Interviewer: The target is an SCP domain-containing protein from Euteleostomi, with this sequence: TGGRLDSLTQGGVPAHNKYRKKHNVPPMRLNAELSKSAQTWANHLLSINKMQHSGAGGENLYYSYSSRGRTLAGNVAVDAWYNEVKDYDYNKPGFKAATGHFTQVVWKDSKELGVGVATDGKGTFYVVGRYSPPGNVIGQFQENVLRTPPLGK

The starting minibinder is: MSLREQVELMKKVRDKYQEIANKMGASFGIGALIGKAYEELKAKLEKGEEVDYEKIRENVIRKVEKNIENAKKEGNDELAEDIEEILEILKQ

Predicted structure:
């Protein structure tokens, strides 16, 4: 009843904002231009069948394959990105391969999100998230990646 | 250095950033600045227009140097070394 945003690309914003609320950072808004650019890159990744960052900054990528050929739920990529929270050390904030998707998902200063999803219809999916302002600014992790508050706070 | 050579140098910078981001599996903050610098130079070349390359280059260098400093402060010497390669290209 919230409108016409029932595509796979639109499920990414609620999923991000669920996690951002847990970390006490403001929700992001969907940005149509970011979604268009994310979709263009997702289509490119599918065409080359390869994970590759675009060089645009502020970008998360996700790939999956299943021979059973099912659809991808809108939150699956975001859940995978966020699950890196288990490896993040708030006492040593910084950019690391193991946690760089998580930190972008919850980056306080990122205000807008675009999402693109490409599939071959045979079980391959590429998901691209684009964030503005870009996150993972080296040196700014402490103020942008906030720990979850204790229960009830 | 001709505008064509300036575009090619900045393309190498963007490609090196992309290589680092792919190695990390995640993007980090200077990519947008580098990408914008490359596209601006490329657009000027395509239109046959003049550009203040040294101003663009100096701005990118300043941000890259800050990233190196911050990576070292965060104890990430490997990332700092990778980003120094971007700086080396910019200073050619």
């Amino acid at each position: 009843t919230g409108g016409r945003l029932d595509s796979l690309t639109q499920g990414g914003v609620p999923a991000h904002n669920k996690y951002r609320k847990k970390h006490n950072v403001p929700p992001m808004r969907l940005n149509a231009e970011l979604s268009k650019s994310a979709q263009t890159w997702a289509n490119h990744l599918l065409s080359i069948n390869k994970m590759q960052h675009s060089g645009a900054g502020g970008e998360n990528l996700y790939y999956s394959y299943s021979s059973r050929g099912r659809t991808l739920a809108g939150n699956v990529a975001v859940d995978a990105w966020y699950n890196e929270v288990k490896d993040y050390d708030y006492n040593k904030p910084g950019f690391k391969a193991a946690t760089g998707h998580f930190t972008q998902v919850v980056w306080k200063d990122s205000k807008e999100l675009g999402v693109g999803v490409a599939t071959d219809g045979k079980g391959t999916f590429y998901v691209v998230g684009r964030y503005s302002p870009p996150g993972n600014v080296i040196g700014q992790f402490q103020e942008n990646v906030l720990r979850t508050p204790p229960l009830g706070k | 250095m001709s505008l064509r050579e300036q575009v090619e140098l900045m393309k190498k910078v963007r490609d090196k950033y992309q290589e680092i981001a792919n190695k990390m599996g995640a993007s980090f903050g200077i990519g947008a600045l580098i990408g914008k610098a490359y596209e601006e130079l490329k657009a000027k070349l395509e239109k046959g227009e003049e550009v203040d390359y040294e101003k663009i280059r100096e701005n990118v260098i300043r941000k890259v140097e800050k990233n190196i400093e911050n990576a070292k402060k965060e104890g990430n010497d490997e990332l700092a070394e990778d980003i120094e390669e971007i700086l080396e290209i910019l200073k050619q």

Designer: Every structure and binding outcome here comes from computational prediction rather than measurement.

Interviewer: What happens when the binder takes Gln18His/Gly29Leu/Gly31Tyr?

Designer: It is predicted to bind far worse than the start, with no reliable placement on the target. Originally, Gln18 in helix 1 hydrogen-bonds to the backbone of target His53 and Ser54. In helix 2, Gly29 makes a backbone hydrogen bond with target Asn136, and Gly31 grazes the target's Gly55 to Gly57 loop. Larger side chains may crowd these approaches, but their effects can't be separated.

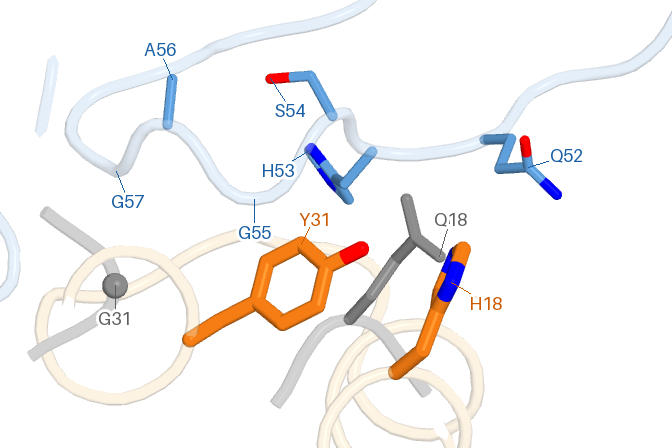
Gln18His and Gly31Tyr beside target Gln52 to Gly57, with old side chains gray, new ones orange and target residues blue. Here and below, any dashes link polar atoms that lie close in one sampled model; some don't hold up in repeat predictions, and the text doesn't count them.

Interviewer: And Gly31Lys alone?

Designer: Predicted binding is again far worse than for the start, and no convincing complex forms. Glycine has no side chain, so it probably lets helix 2 approach that target loop more closely than lysine can.

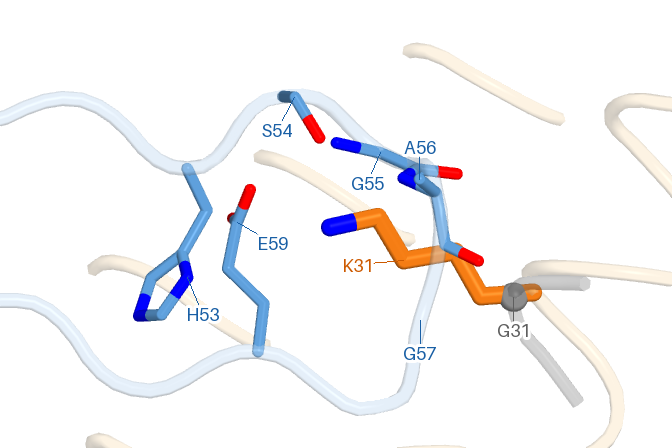
Gly31Lys laid onto the earlier pose, near target His53 to Gly57 and Glu59.

Interviewer: How about Ala21Tyr/Asn70Met/Ala71Trp?

Designer: This candidate is predicted to bind far worse than the start, and its position is uncertain. Binder Ala21 normally rests against target His53. In helix 3, Asn70 hydrogen-bonds to the backbone of target Ile138, which Ala71 just reaches. Methionine can't replace that amide chemistry, and the rings may not fit, but none is tested alone.

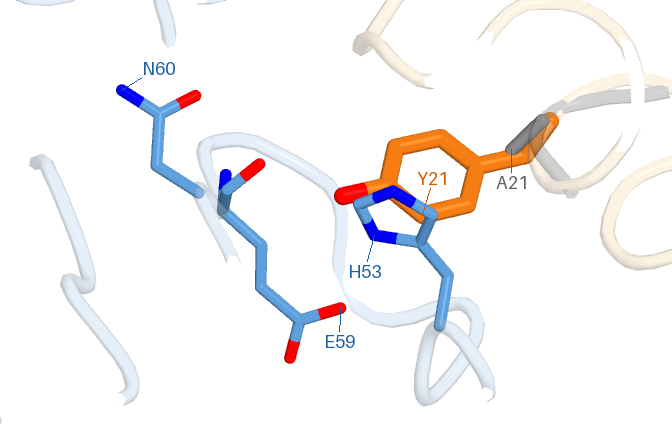
Ala21Tyr laid onto the earlier pose, with target His53, Glu59 and Asn60.

Interviewer: What does Tyr17Gln do?

Designer: It makes predicted binding far worse, so the start remains the current lead. The tyrosine in helix 1 lies against target Gly55, while glutamine only brushes it. Glycine leaves its backbone exposed, which plausibly suits a flat ring. A new contact between binder Asn22 and target His53 doesn't compensate.

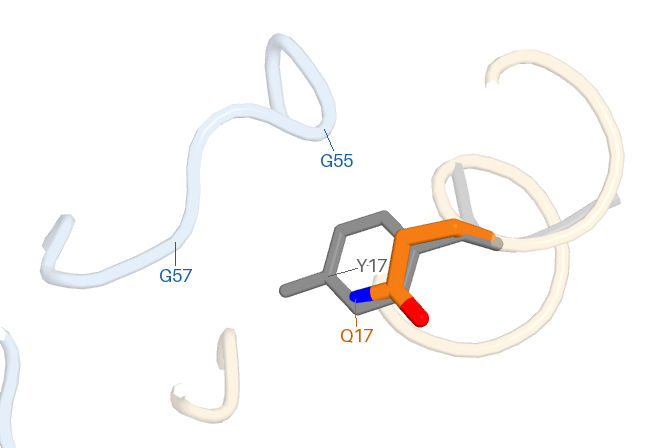
Tyr17Gln with target Gly55 and Gly57.

Interviewer: What about Ser27Ala/Gly29Ala/Lys91Arg?

Designer: That candidate is predicted to bind better and becomes the current lead, carrying all three forward. In the loop before helix 2, Ala27 gives up serine's hydrogen bonds to the backbone of target Gly58 and Glu59, but sits against Gly57 and Glu59 and keeps its backbone bond to Asn136. Binder Ala29 adds packing against target Pro134 and Val137 and a backbone bond to Gly135, while binder Phe28 gains contact with target Asn136. Position 91, in helix 4, has no lasting target contact either way. The new methyl at 29 may fill a small gap, though the credit belongs to the set.

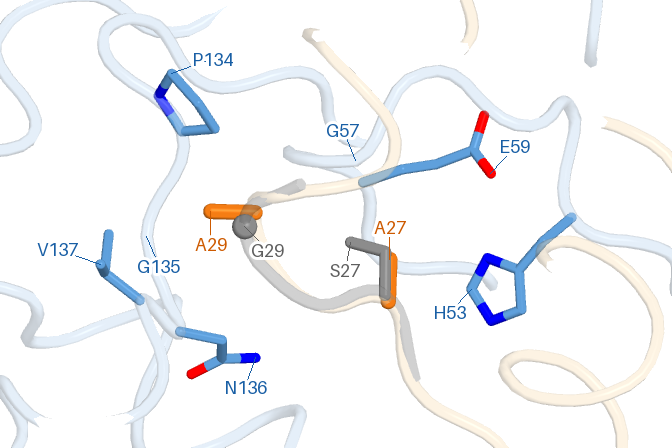
Ser27Ala and Gly29Ala with target His53, Gly57, Glu59 and Pro134 to Val137.

Interviewer: How does Glu74Arg fare?

Designer: It is predicted to bind far worse than the current lead. Glu74, in helix 3, hydrogen-bonds to the backbone of target Phe95 and Gly139. With arginine the binder docks differently, forming a salt bridge to target Asp120 and hydrogen bonds to Leu46 and Asn49. Arginine's side chain donates hydrogen bonds where glutamate's accepts them, which may be why the original arrangement is lost.

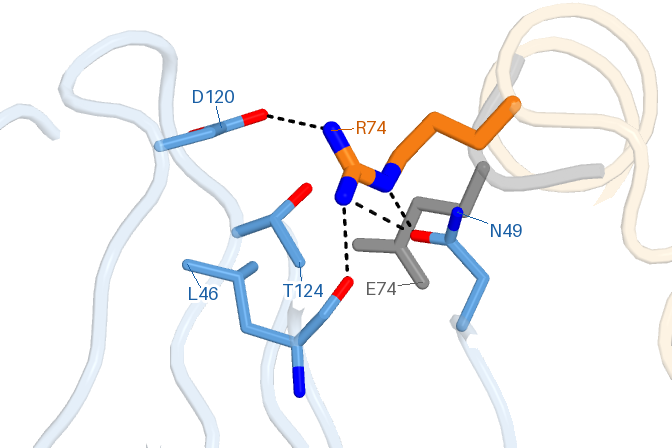
Glu74Arg with the old binder laid onto the new pose, beside target Leu46, Asn49, Asp120 and Thr124.

Interviewer: And Phe28Met/Ala32Trp/Glu74Asn?

Designer: Modelled binding is far worse than the lead's, without a dependable pose. In the lead, Phe28 nestles against target Phe95, Asn136 and Ile138, and binder Ala32 touches target Pro134 and shares a backbone hydrogen bond with Ala56. Losing the ring at 28, adding bulk at 32 and shortening 74 could each contribute.

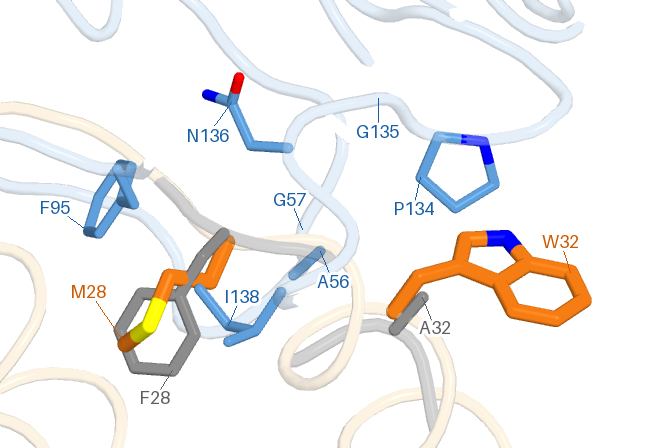
Phe28Met and Ala32Trp with target Ala56, Phe95, Pro134, Asn136 and Ile138.

Interviewer: What comes of Asn22Leu?

Designer: It is predicted to bind worse than the lead. Asn22, in helix 1, leans on target Gln52 and hydrogen-bonds to the backbone of His53. Leucine keeps neither contact. Since the two are similar in size, the polar amide is probably what matters.

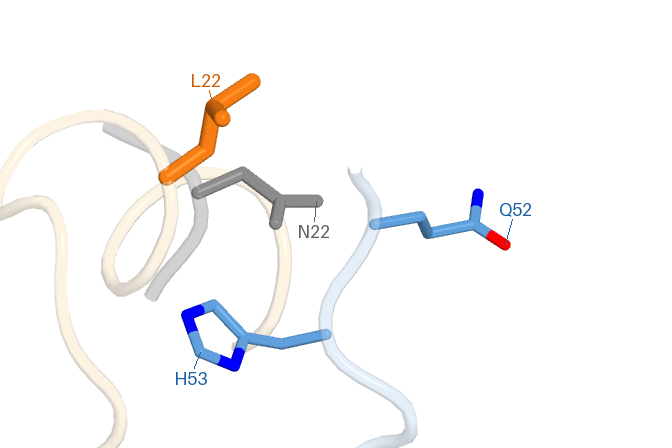
Asn22Leu with target Gln52 and His53.

Interviewer: What about Glu74Val?

Designer: The prediction is far worse binding than the lead. The hydrogen bonds to target Phe95 and Gly139 disappear, leaving a faint touch on Pro93. Valine is short and nonpolar, so it presumably can't bridge those two target loops.

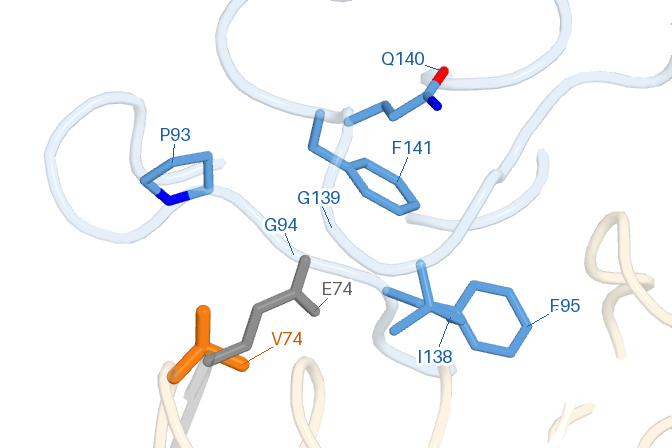
Glu74Val with target Pro93 to Phe95 and Ile138 to Phe141.

Interviewer: How does Met24Ser/Ala27Glu/Ala29Val compare?

Designer: It is predicted to bind far worse than the lead and finds no clear pose. Met24, at the end of helix 1, normally lies along target Phe95, Lys96 and Ala97, a surface serine could hardly cover. Glutamate at 27 might be repelled by target Glu59, and valine at 29 might crowd target Pro134 and Val137. Any of these could be responsible.

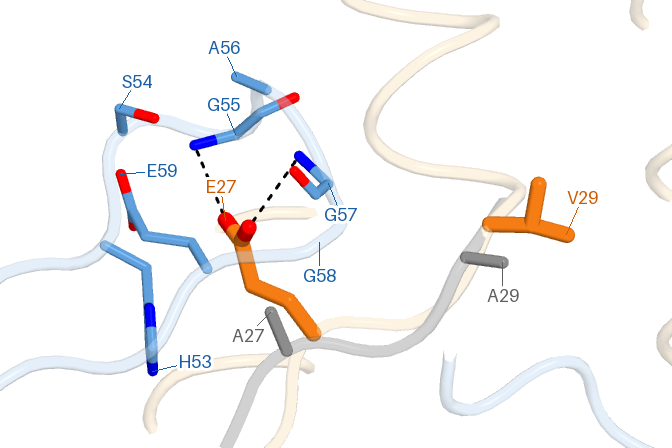
Ala27Glu and Ala29Val with target His53 to Glu59.

Interviewer: And Asn22Thr/Phe28Thr/Ala29Tyr?

Designer: Far worse binding than the lead is predicted here too, with no trustworthy complex. The candidate removes the amide that bonds to target His53 and the ring that meets Phe95 and Ile138, while putting a large ring where alanine meets Pro134. The blame can't be divided.

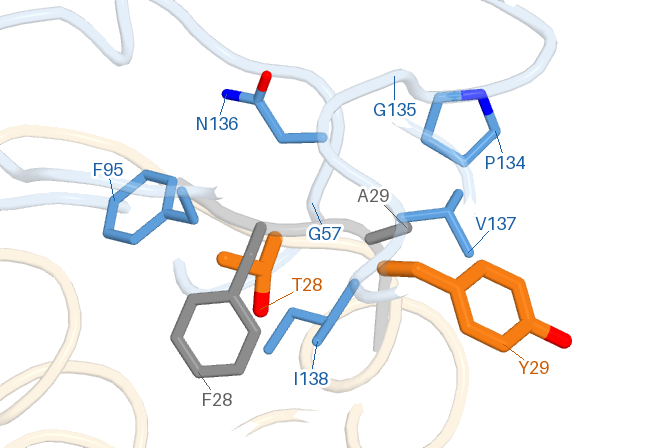
Phe28Thr and Ala29Tyr with target Gly57, Phe95 and Pro134 to Ile138.

Interviewer: What does Ala29Arg do by itself?

Designer: It is predicted to bind far worse than the lead, and the binder can't be placed reliably. This isolates position 29, whose backbone bonds to target Gly135 and Asn136. Such a close approach seems to leave room for a methyl and little more, which also fits the candidates carrying leucine, valine or tyrosine there.

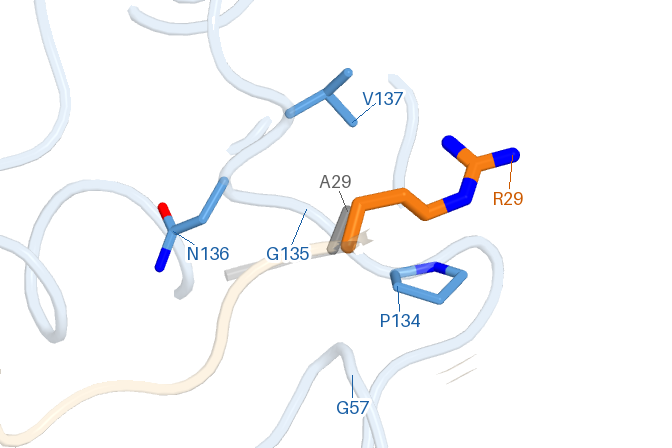
Ala29Arg with target Gly57 and Pro134 to Val137.

Interviewer: How about Arg14Leu?

Designer: This one is predicted to bind better, and it joins the earlier three substitutions in the current lead. Arg14, in helix 1, only skims target Ser54 and Gly55, and leucine only skims Gly55, so the contacts don't explain the gain.

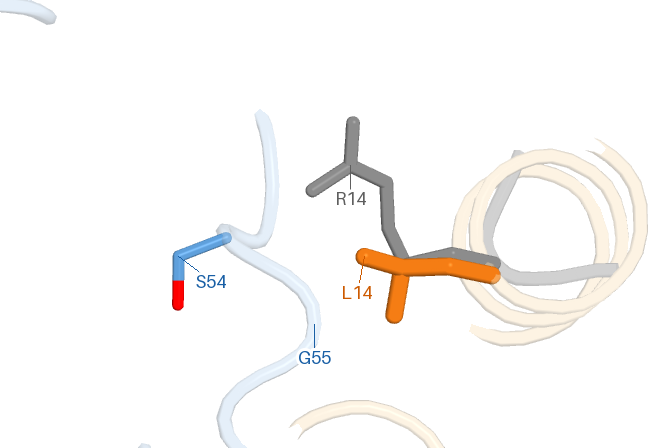
Arg14Leu with target Ser54 and Gly55.

Interviewer: What happens with Glu74Gln?

Designer: Compared with the new lead, it is predicted to bind worse. In that lead, Glu74 rests on target Gly94 as well as bonding to Phe95 and Gly139. Glutamine makes only glancing contact with target Pro93, Gly94, Ile138 and Gly139. It has similar reach, so the carboxylate itself appears important, consistent with arginine and valine also losing those bonds.

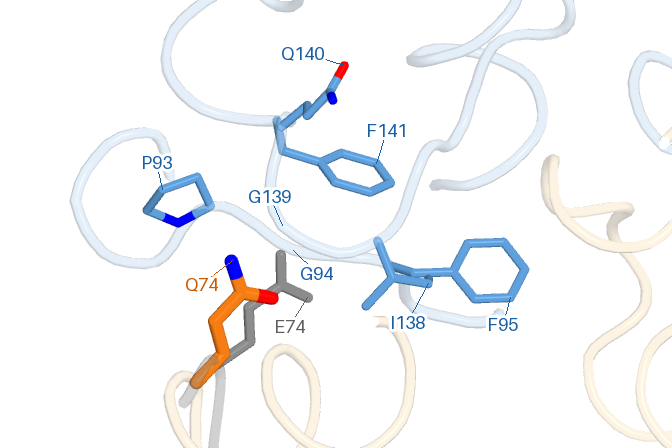
Glu74Gln with target Pro93 to Phe95 and Ile138 to Phe141.

Interviewer: And Ala21Ser/Ala29Leu/Glu74Val?

Designer: Predicted binding is far worse than the lead's, with the pose unresolved. Valine at 74 has already proved unfavorable alone, leucine probably overfills the space by target Pro134 and Val137, and serine makes the contact with target His53 more polar. Their shares are unknown.

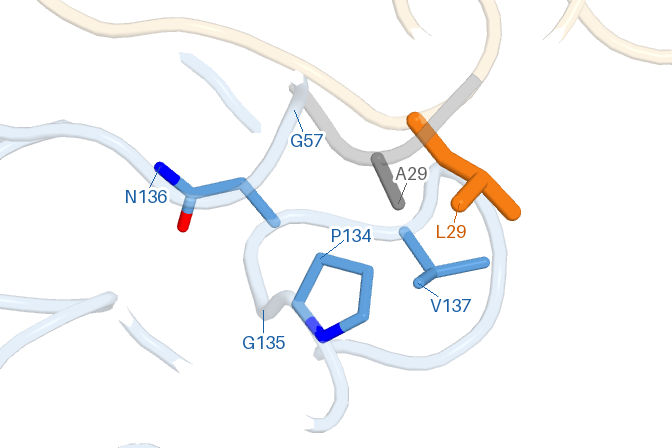
Ala29Leu with target Gly57 and Pro134 to Val137.

Interviewer: What about Met24Thr/Ala27Ser/Lys55Glu?

Designer: It is predicted to bind far worse than the lead. Binder Thr24 still meets target Phe95 but loses methionine's contacts with Lys96 and Ala97. Binder Ser27 regains a hydrogen bond to the backbone of target Glu59 but no longer rests on Gly57, and binder Gly25 adds a backbone bond to target His53. Binder position 55, in helix 3, makes no persistent contact before or after. Lost packing may outweigh the added bonds, though an effect of the charge reversal can't be excluded.

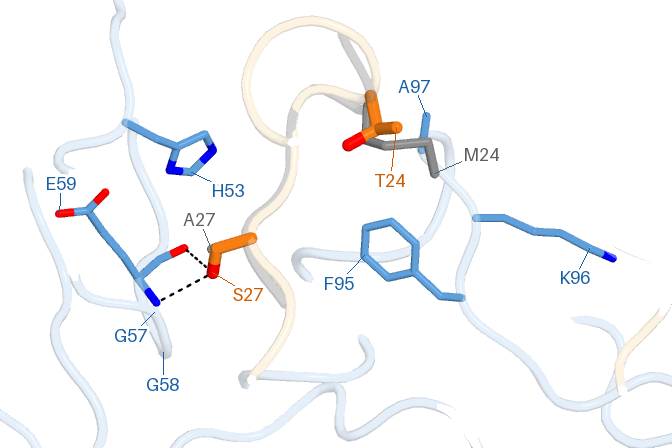
Ala27Ser and Met24Thr with target His53, Gly57 to Glu59 and Phe95 to Ala97.

Interviewer: Which design comes out best overall?

Designer: The one carrying Arg14Leu/Ser27Ala/Gly29Ala/Lys91Arg, which is predicted to bind far better than the start and has a confidently modelled interface. Its sequence is: MSLREQVELMKKVLDKYQEIANKMGAAFAIGALIGKAYEELKAKLEKGEEVDYEKIRENVIRKVEKNIENAKKEGNDELAEDIEEILEILRQ

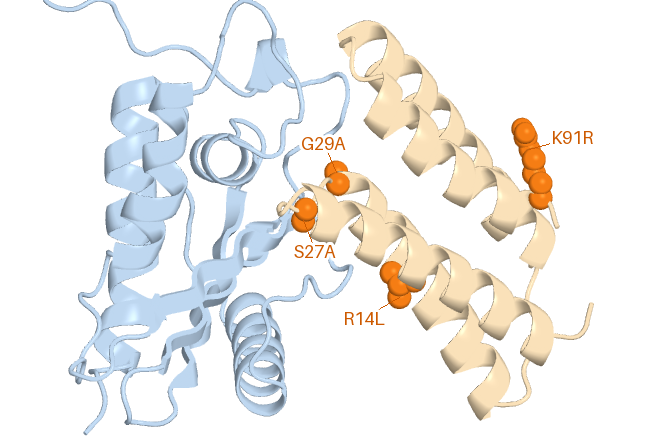
The whole final complex, with the target pale blue, the binder pale orange and the side chains that differ from the start as orange spheres.

Interviewer: So what does this target want from a binder?

Designer: The predictions favor a close fit against the target's loops, with hydrogen bonds to their exposed backbone. At the center, binder residues 25 to 29 stay small, apart from Phe28 against target Phe95 and Ile138. Alanines at 27 and 29 are favored as part of a set, and position 31 does better as glycine than lysine.

Along helix 1, they favor tyrosine at 17 over target Gly55, an amide at 22 for the backbone of target His53, and leucine at 14 for reasons that remain unclear. Binder Gln18, Ala21 and the long Met24 also carry contacts, though none is varied alone. From helix 3 and the following loop, Asn67, Asn70 and Asn76 engage target Ile138 or Phe95, and Glu74 links both target loops, outperforming even glutamine.

The changes to avoid, by these predictions, are adding bulk where the backbones meet, especially at 29 and 31, trimming the large packing side chains, and replacing the polar groups at 22 and 74.